The target is the ankyrin repeat-containing protein BDA1-like from fabids, or possibly a single domain of it. The binding site lies near the C-terminus of the chain shown, on helical segments and their adjoining loops. The starting design is a 76-residue helical minibinder.

Target sequence: MEENWKTAAQNGDINMIYKLLGEDPYVLDSIDDVPYIDTPLHIAASFGHVQFAREIMRLKPSFARKLNQDGFSPMHLALQNGQTKMVLGFLNYESDLVQVQGREGKTSLHYVAEQGDVDLLTKFLSACPQSIQNVTIQNETALYIAVKNHKVDTLDFLLGGLR

Starting binder sequence: SRRAIYNVAFDMVLFNHSTDPDEKRELKREITAAYKKNKAAGLVTLTQVRNAAKAILSALGASIDPELQAVIDELA

The two are predicted to dock like this:
């Protein structure tokens, strides 16, 4: 049986989510009670539906910090799927979302450092400077991850750069 | 070259962090080979590589330990 809220999130259909709430006022609460699930926010983050995601966060802020079955937050999924506008949308909504630890204790900052995306790294650290201190379960900071992955430009930026 | 300097310096940082003797031995070989290759190409000096490693370690809350210093001294 296909769940209508999954389809609404996949399509970014705000009107459909409100229709479902009219039919069952507890639908989002019921989803929130399930640990380790793709919530409507996870799905919208993966698909880049920014306005849908903003609406869901207003209705259920707790979804922004939930981890799905793979250990990913909505922000992690947006990043993994190249949904840059969505990532920036999360950052503007609540900058501390950068610090959410997912699989292996990795924050979104750790993934950005691993990939070497200096532009996004700059935005994350401007909005959430404390995230530079976050460590994974292996006790690794984003700086060390940049070293391990030989991301020269990322490391150069983190050390202040040599323009 | 900045990229060449950092590529050698990164392995020095990993050497300084490692507690595994086999990993340290391999890193020492990699440091030595990369340094000599890049020095011969005129892309690095030992001072540049050491200073880059020191800056990275400082940012990580560490300093060049005696084992890494010995590796650096062997390159001189």
């Amino acid at each position: 049986m296909e769940e209508n809220w999954k389809t609404a999130a996949q399509n970014g259909d705000i009107n459909m989510i409100y229709k479902l709430l009219g039919e069952d006022p507890y639908v989002l609460d019921s989803i929130d009670d399930v640990p380790y699930i793709d919530t409507p926010l996870h799905i919208a983050a993966s698909f880049g539906h920014v306005q849908f995601a903003r609406e869901i966060m207003r209705l259920k802020p707790s979804f922004a910090r939930k981890l799905n079955q793979d250990g990913f937050s909505p922000m992690h999924l947006a990043l993994q799927n190249g949904q840059t506008k969505m990532v920036l949308g999360f950052l503007n909504y609540e900058s501390d979302l950068v610090q959410v630890q997912g699989r292996e204790g990795k924050t979104s900052l750790h993934y950005v450092a691993e990939q070497g995306d200096v532009d996004l790294l700059t935005k994350f650290l401007s909005a959430c400077p404390q995230s530079i201190q976050n460590v994974t379960i292996q006790n690794e900071t984003a700086l060390y991850i940049a070293v391990k992955n030989h991301k020269v430009d990322t490391l150069d930026f983190l050390l202040g750069g040599l323009r | 070259s900045r990229r060449a300097i950092y590529n050698v310096a990164f392995d020095m940082v990993l050497f300084n962090h490692s507690t595994d003797p086999d990993e340290k031995r391999e890193l020492k070989r990699e440091i030595t080979a990369a340094y000599k290759k890049n020095k011969a190409a005129g892309l690095v000096t030992l001072t540049q590589v050491r200073n880059a490693a020191k800056a990275i370690l400082s940012a990580l809350g560490a300093s060049i330990d005696p084992e890494l210093q010995a590796v650096i001294d062997e390159l001189a």

On the target, L143, Y144, V147, V152, L155, L159 and L162 supply a largely hydrophobic surface, accompanied by T141, K148, H150, K151, D153 and D156. The binder meets it with helices 1 and 3. Throughout, residues numbered 141 and above belong to the target, and those up to 76 to the binder.

All structures and binding outcomes here come from computation, and none from experiment. Each mutant is built on the best design so far, the incumbent, and compared with it.

Introducing D11→Y in helix 1 gives no real shift in predicted binding. The aspartate only grazes target H150, whereas the tyrosine rests against it. The added ring contact brings no evident benefit, and D11 stays.

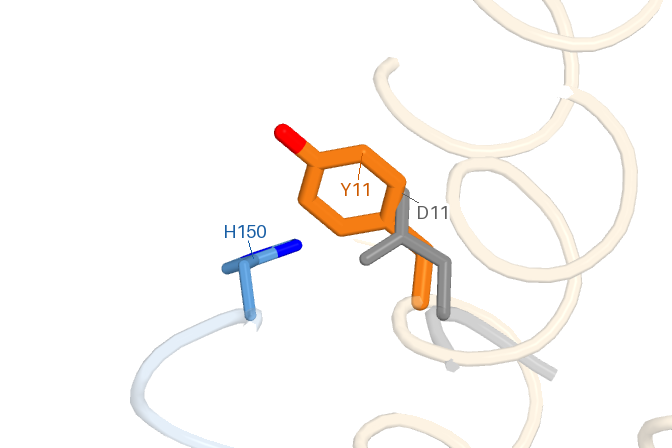
D11→Y beside target H150, with the old side chain gray, the new one orange and target residues blue, as in all the close-ups. The close-ups each come from a single predicted structure, whose polar contacts are dashed; some don't hold up in repeat predictions, and the text doesn't count them.

The mutant carrying Y6→R and L14→R, both in helix 1, is predicted to bind far more weakly than the incumbent. Y6 lies against V152, L155 and D156 and hydrogen-bonds to D156, while L14 meets Y144, V147 and K148. The mutant cannot be placed reliably on the target. Putting charges against two largely nonpolar patches is a plausible cause, though their separate effects are unknown.

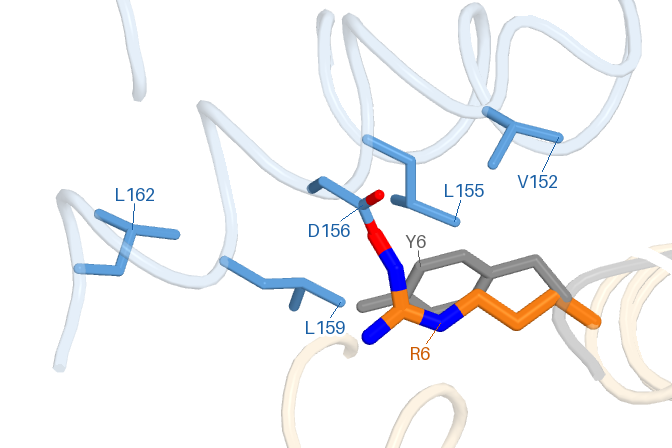
Y6→R with target V152, L155, D156, L159 and L162.

Here R2→K and H17→Q are examined, and modelled binding is essentially unaffected. Lysine preserves the salt bridge to D156, although the arginine's hydrogen bond to the L162 backbone disappears. Glutamine, like histidine, leans on Y144. Retaining the charge pair may be what matters at position 2. Neither change is adopted.

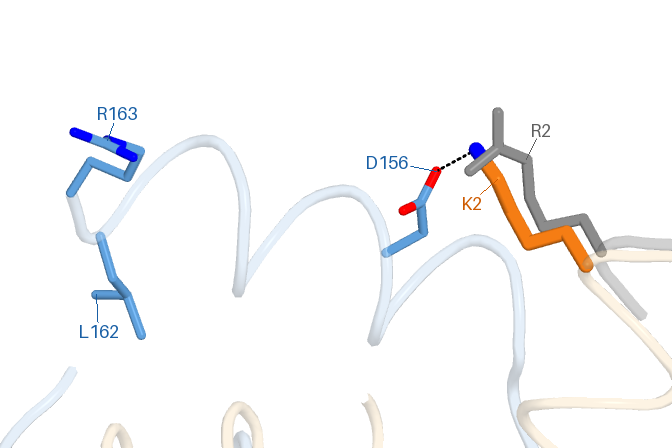
R2→K with target D156, L162 and R163.

Checked in silico, N7→L looks like an upgrade in binding. The helix 1 asparagine hardly reaches H150 and V152, but leucine settles against both. A nonpolar side chain of similar size probably covers the valine and the histidine ring better than an amide does. This mutant becomes the incumbent.

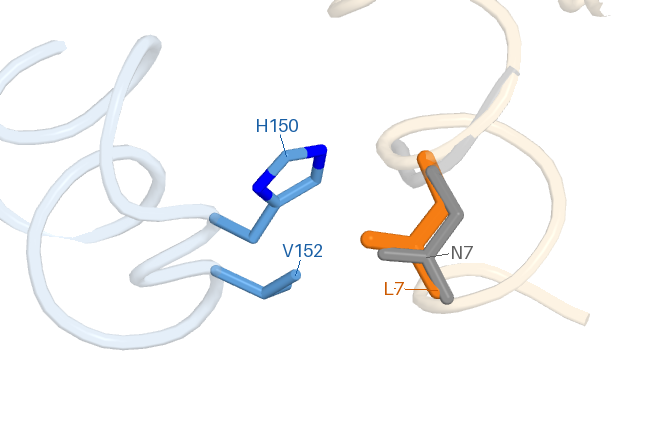
N7→L with target H150 and V152.

Should Y6→L be made, recognition of the target is expected to deteriorate. In the incumbent, the tyrosine spans V152, L155, D156 and L159 and hydrogen-bonds to D156. Leucine keeps contact with V152 and D156 but loses both target leucines and the hydrogen bond. Hydrophobicity alone therefore seems insufficient here, and Y6 is retained.

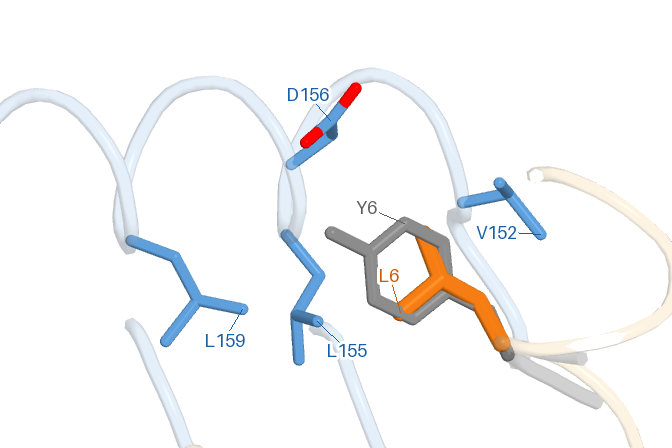
Y6→L with target V152, L155, D156 and L159.

Introducing R2→Q with F10→L brings a large decline in predicted binding. Neutral glutamine forfeits the salt bridge and only brushes D156. In the middle of helix 1, leucine keeps the phenylalanine's contacts with V147, H150 and L155 but not V152. A new hydrogen bond from binder D11 to H150 evidently does not compensate, and either change could be responsible.

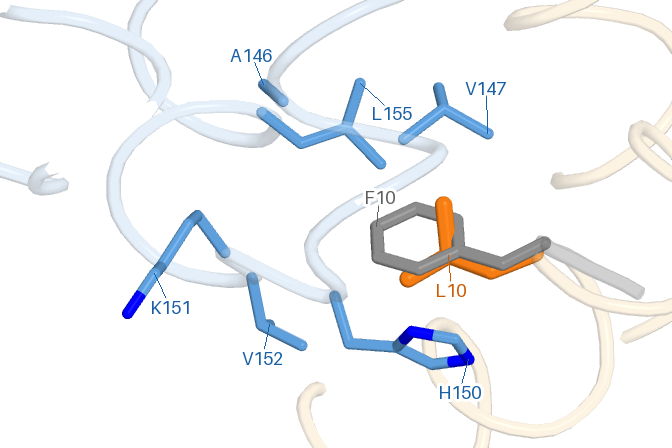
F10→L with target V147, H150, V152 and L155.

With R3→Y and Y6→I, the binder is computed to bind much more weakly than the incumbent. R3 ordinarily lies against V152, next to the patch covered by Y6. No dependable complex emerges for the mutant. Isoleucine lacks the tyrosine's reach and hydroxyl, which may contribute, but the two changes cannot be separated.

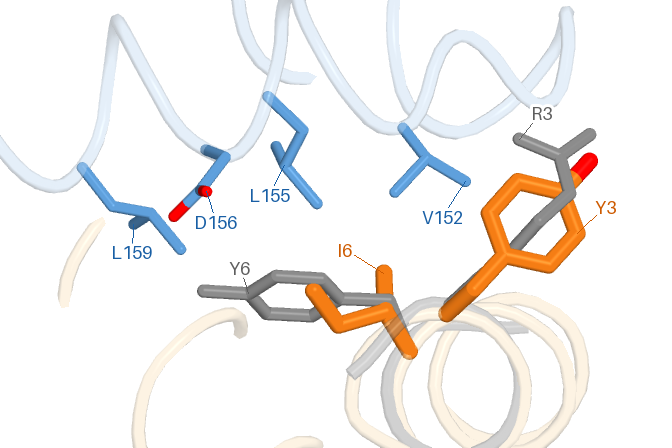
Y6→I and R3→Y with target V152, L155, D156 and L159.

Here Y6→Q is paired with L60→V, and predicted binding is sharply diminished. L60, in helix 3, normally sits against L143 and Y144. The mutant's position on the target is uncertain, so its contacts cannot be read. Losing the ring at position 6 and shortening position 60 could strip nonpolar coverage from both interface helices at once.

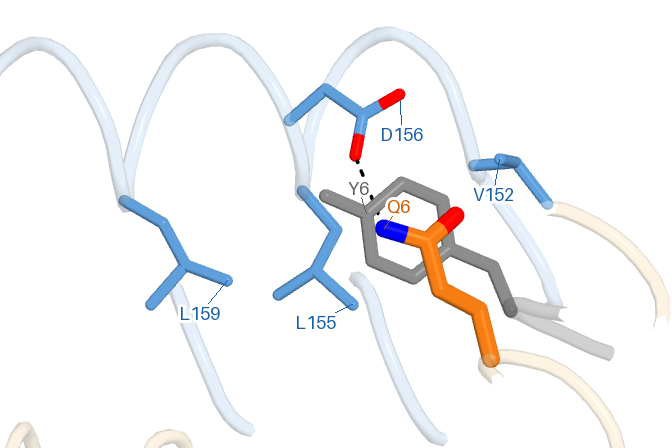
Y6→Q with target V152, L155, D156 and L159.

Checked computationally, R3→I with Y6→L looks like a major downgrade, with no trustworthy binding arrangement. Y6→L alone costs less on the same incumbent, so R3→I appears to deepen the loss. The long arginine side chain may cover V152 in a way that short, branched isoleucine cannot, at least once the tyrosine is gone.

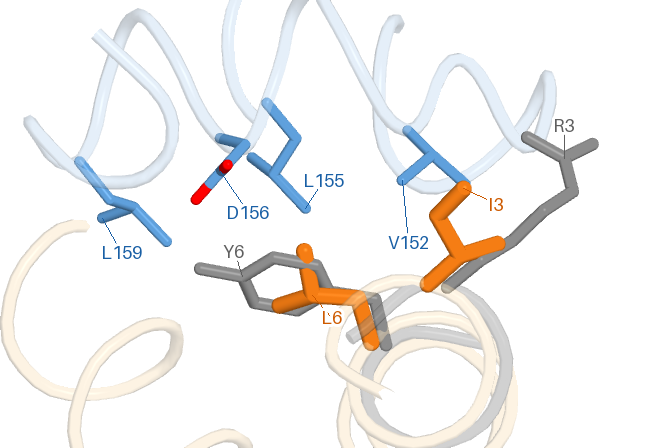
Y6→L and R3→I with target V152, L155, D156 and L159.

Should R3→N and Y6→W be made together, modelled recognition deteriorates severely. Again the binder finds no well-defined placement. Tryptophan is aromatic, but it is bulkier than tyrosine and positions its hydrogen-bond donor differently, while asparagine may be too short to reach V152. Either could explain the loss, and R3 and Y6 remain.

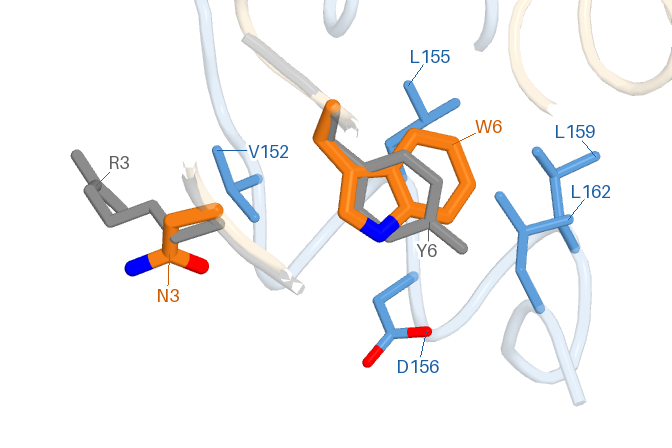
Y6→W and R3→N with target V152, L155, D156, L159 and L162.

Introducing F10→L with A59→G leaves predicted binding about where it was. Leucine again holds V147, H150 and L155 and gives up V152. In helix 3, A59 skims L143, L159 and L162, and glycine loses the faint L159 contact. Binder R3 gains a salt bridge to D153. The tolerance of L10 here points to R2→Q as the likelier cause of the earlier loss, though the accompanying changes differ. The incumbent stands.

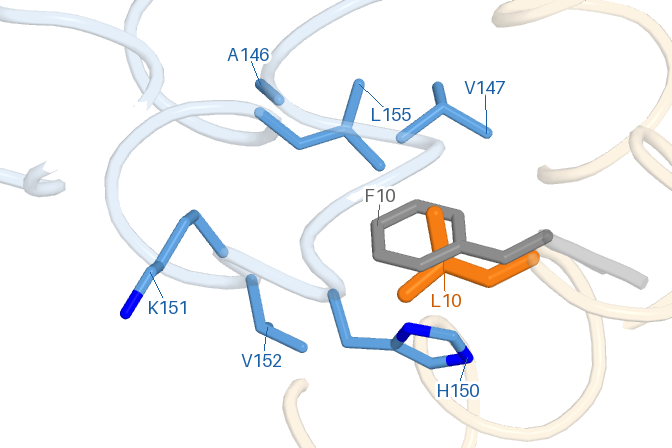
F10→L with target V147, H150, V152 and L155.

The mutant with E30→K and A55→Q is predicted to bind more strongly than the incumbent. Position 30, in helix 2, has no persistent target contact in either form. In helix 3, alanine scarcely reaches L159, whereas the longer glutamine lies against it, and binder D11 gains a hydrogen bond to H150. Better coverage of L159 is a reasonable explanation, but an indirect effect of the charge reversal is not excluded. Both changes are carried forward.

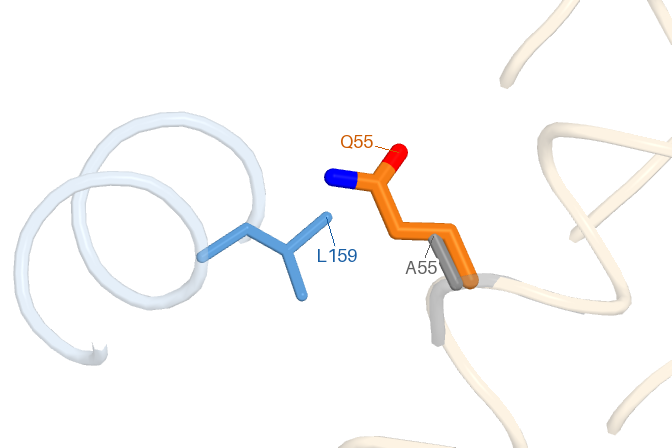
A55→Q with target L159.

Here V8→I in helix 1 and A34→G in helix 2 are examined, and computed binding is largely unaffected. Neither position engages the target consistently, before or after. The hydrogen bond between D11 and H150 disappears, suggesting that it is not essential by itself. The changes are not kept.

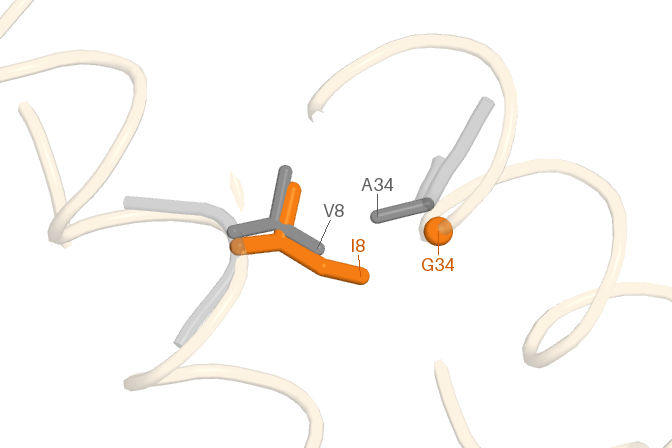
V8→I and A34→G, with no target residue near enough to be drawn.

Checked in silico, R3→A with F10→K looks like a downgrade in binding. Alanine retains only a trace of the V152 contact. Lysine touches and hydrogen-bonds to H150 but abandons V147, K151, V152 and L155. Nearby, Y6 loses its hydrogen bond to D156 and L7 leaves H150 and V152, although binder I56 gains L159. The pair seems to loosen the hydrophobic center of the interface.

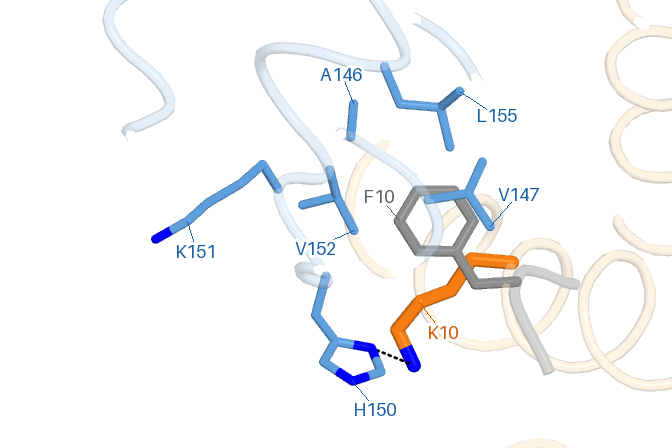
F10→K with target V147, H150, K151, V152 and L155.

Should L7→R be made, recognition is expected to deteriorate markedly. Leucine's contacts with H150 and V152 vanish, and arginine forms no lasting replacement. The D11 hydrogen bond to H150 also goes, while R3 picks up a salt bridge to D153. Together with N7→L, this single change suggests that the patch favors a compact nonpolar partner over a polar or charged one.

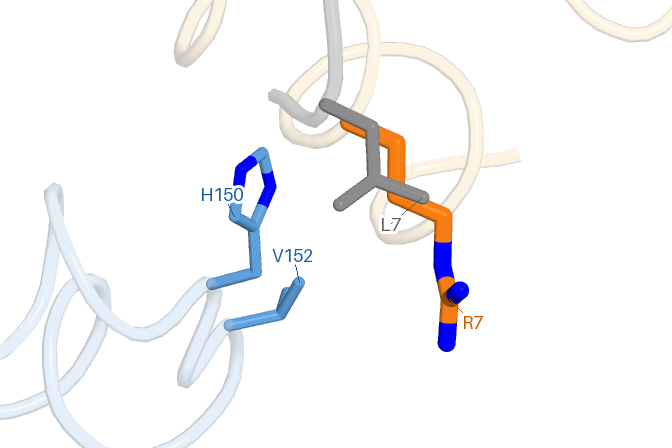
L7→R with target H150 and V152.

Introducing R2→N with Q55→V produces a steep fall in predicted binding. Neither shorter side chain stays in touch with the target, so the D156 salt bridge and the contact from position 55 to L159 are both lost. Y6 also draws away from D156 and L159. These target residues appear to need long side chains reaching toward them, though the loss cannot be apportioned.

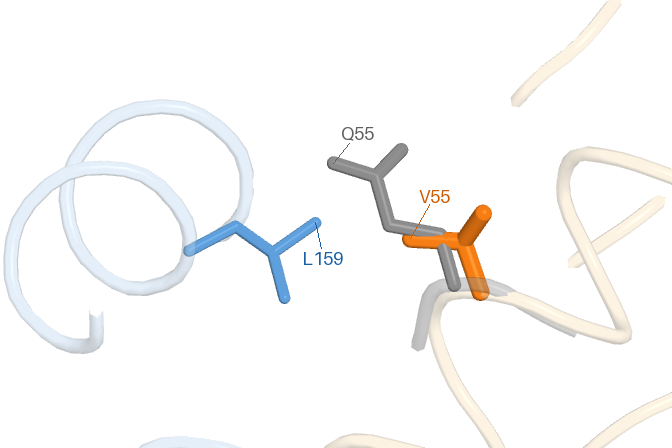
Q55→V with target L159.

With L7→F and A59→L, the binder is modelled as binding far more weakly than the incumbent, and its placement is unreliable. L7 already fits against H150 and V152, and A59 sits just within reach of L143, L159 and L162. Enlarging either might crowd the interface, but there are no dependable contacts to confirm this.

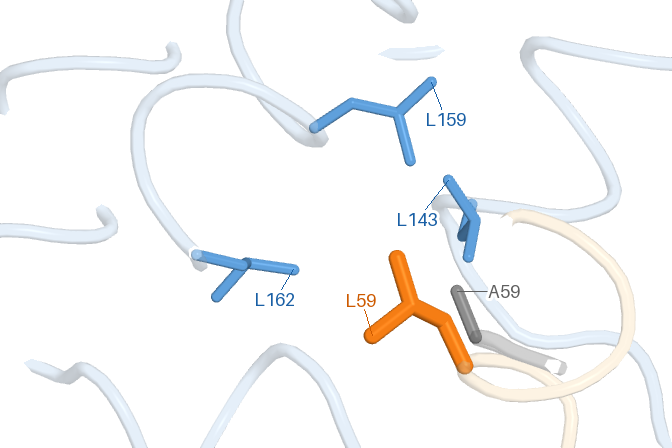
A59→L with target L143, L159 and L162.

Here R2→N is combined with L60→M, and predicted binding is greatly diminished. Methionine keeps L143 and Y144 and adds V147, but asparagine again loses the D156 salt bridge. Binder D11 loses its hydrogen bond to H150, and L14 parts from K148. Every mutant with a neutral position 2 fares much worse in the calculations, which implicates the missing charge without clearing methionine.

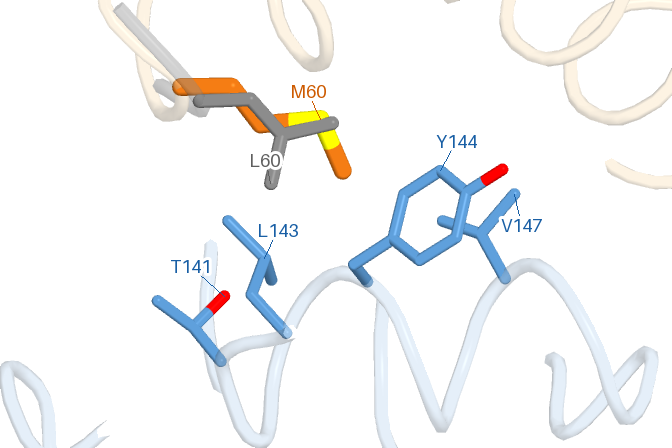
L60→M with target T141, L143, Y144 and V147.

Checked computationally, F10→I with E74→D looks like an upgrade in binding. Isoleucine keeps V147, H150 and L155 while releasing K151 and V152, and binder H17 gains a hydrogen bond to Y144. Position 74, in helix 4, has no regular target contact either way. The smaller side chain may let helix 1 seat better, but leucine touches the same residues without a predicted gain, so the contacts do not fully explain the result. Both changes are kept, and neither can be credited alone.

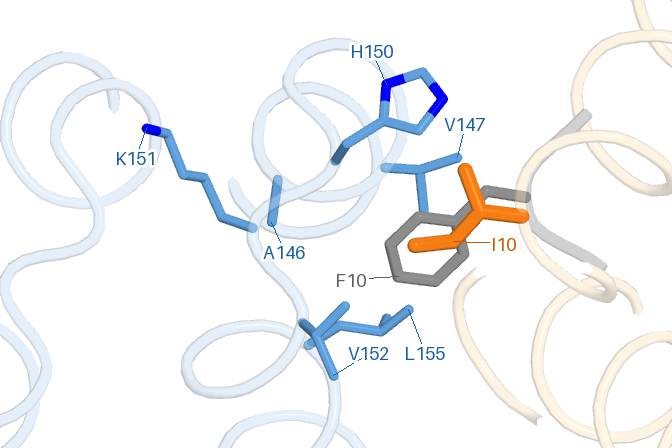
F10→I with target V147, H150, K151, V152 and L155.

This last mutant is the best design overall. It carries N7→L, F10→I, E30→K, A55→Q and E74→D, has a confidently modelled interface, and is predicted to bind far better than the starting design.

Final binder sequence: SRRAIYLVAIDMVLFNHSTDPDEKRELKRKITAAYKKNKAAGLVTLTQVRNAAKQILSALGASIDPELQAVIDDLA

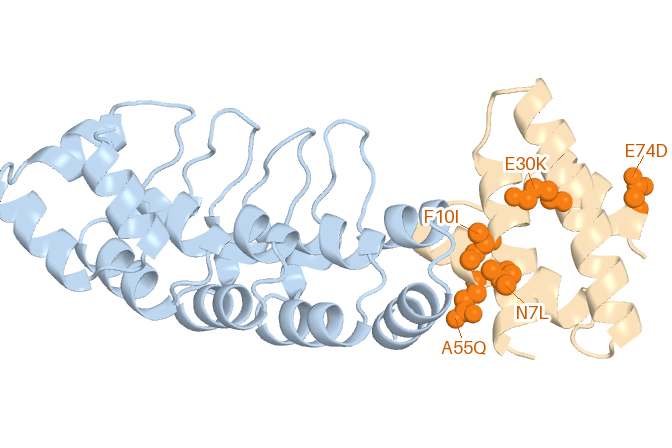
The final complex, with the target pale blue, the binder pale orange and side chains that differ from the start as orange spheres.

For this target, the predictions favor a hydrophobic face on binder helix 1, flanked by specific polar contacts. Position 2 does best with a positive charge, arginine or lysine, paired with D156. Tyrosine is preferred at position 6, where it covers V152 and L159 and hydrogen-bonds to D156, with R3 alongside on V152. Position 7 favors leucine against H150 and V152, the only gain traced to a single change. Position 10 suits a nonpolar side chain over V147 and L155, with isoleucine in the best design. V13, L14 and H17 extend this face toward V147, K148 and Y144.

Helix 3 completes the modelled interface with Q55 reaching L159, I56 against L155 and L60 against L143 and Y144, while position 59 stays small. The predictions argue against replacing Y6, neutralizing position 2, or placing a positive charge at position 7. On the weaker evidence of paired changes, they also disfavor positive charges at 10 and 14, shorter side chains at 3, 55 and 60, and extra bulk at 7 and 59.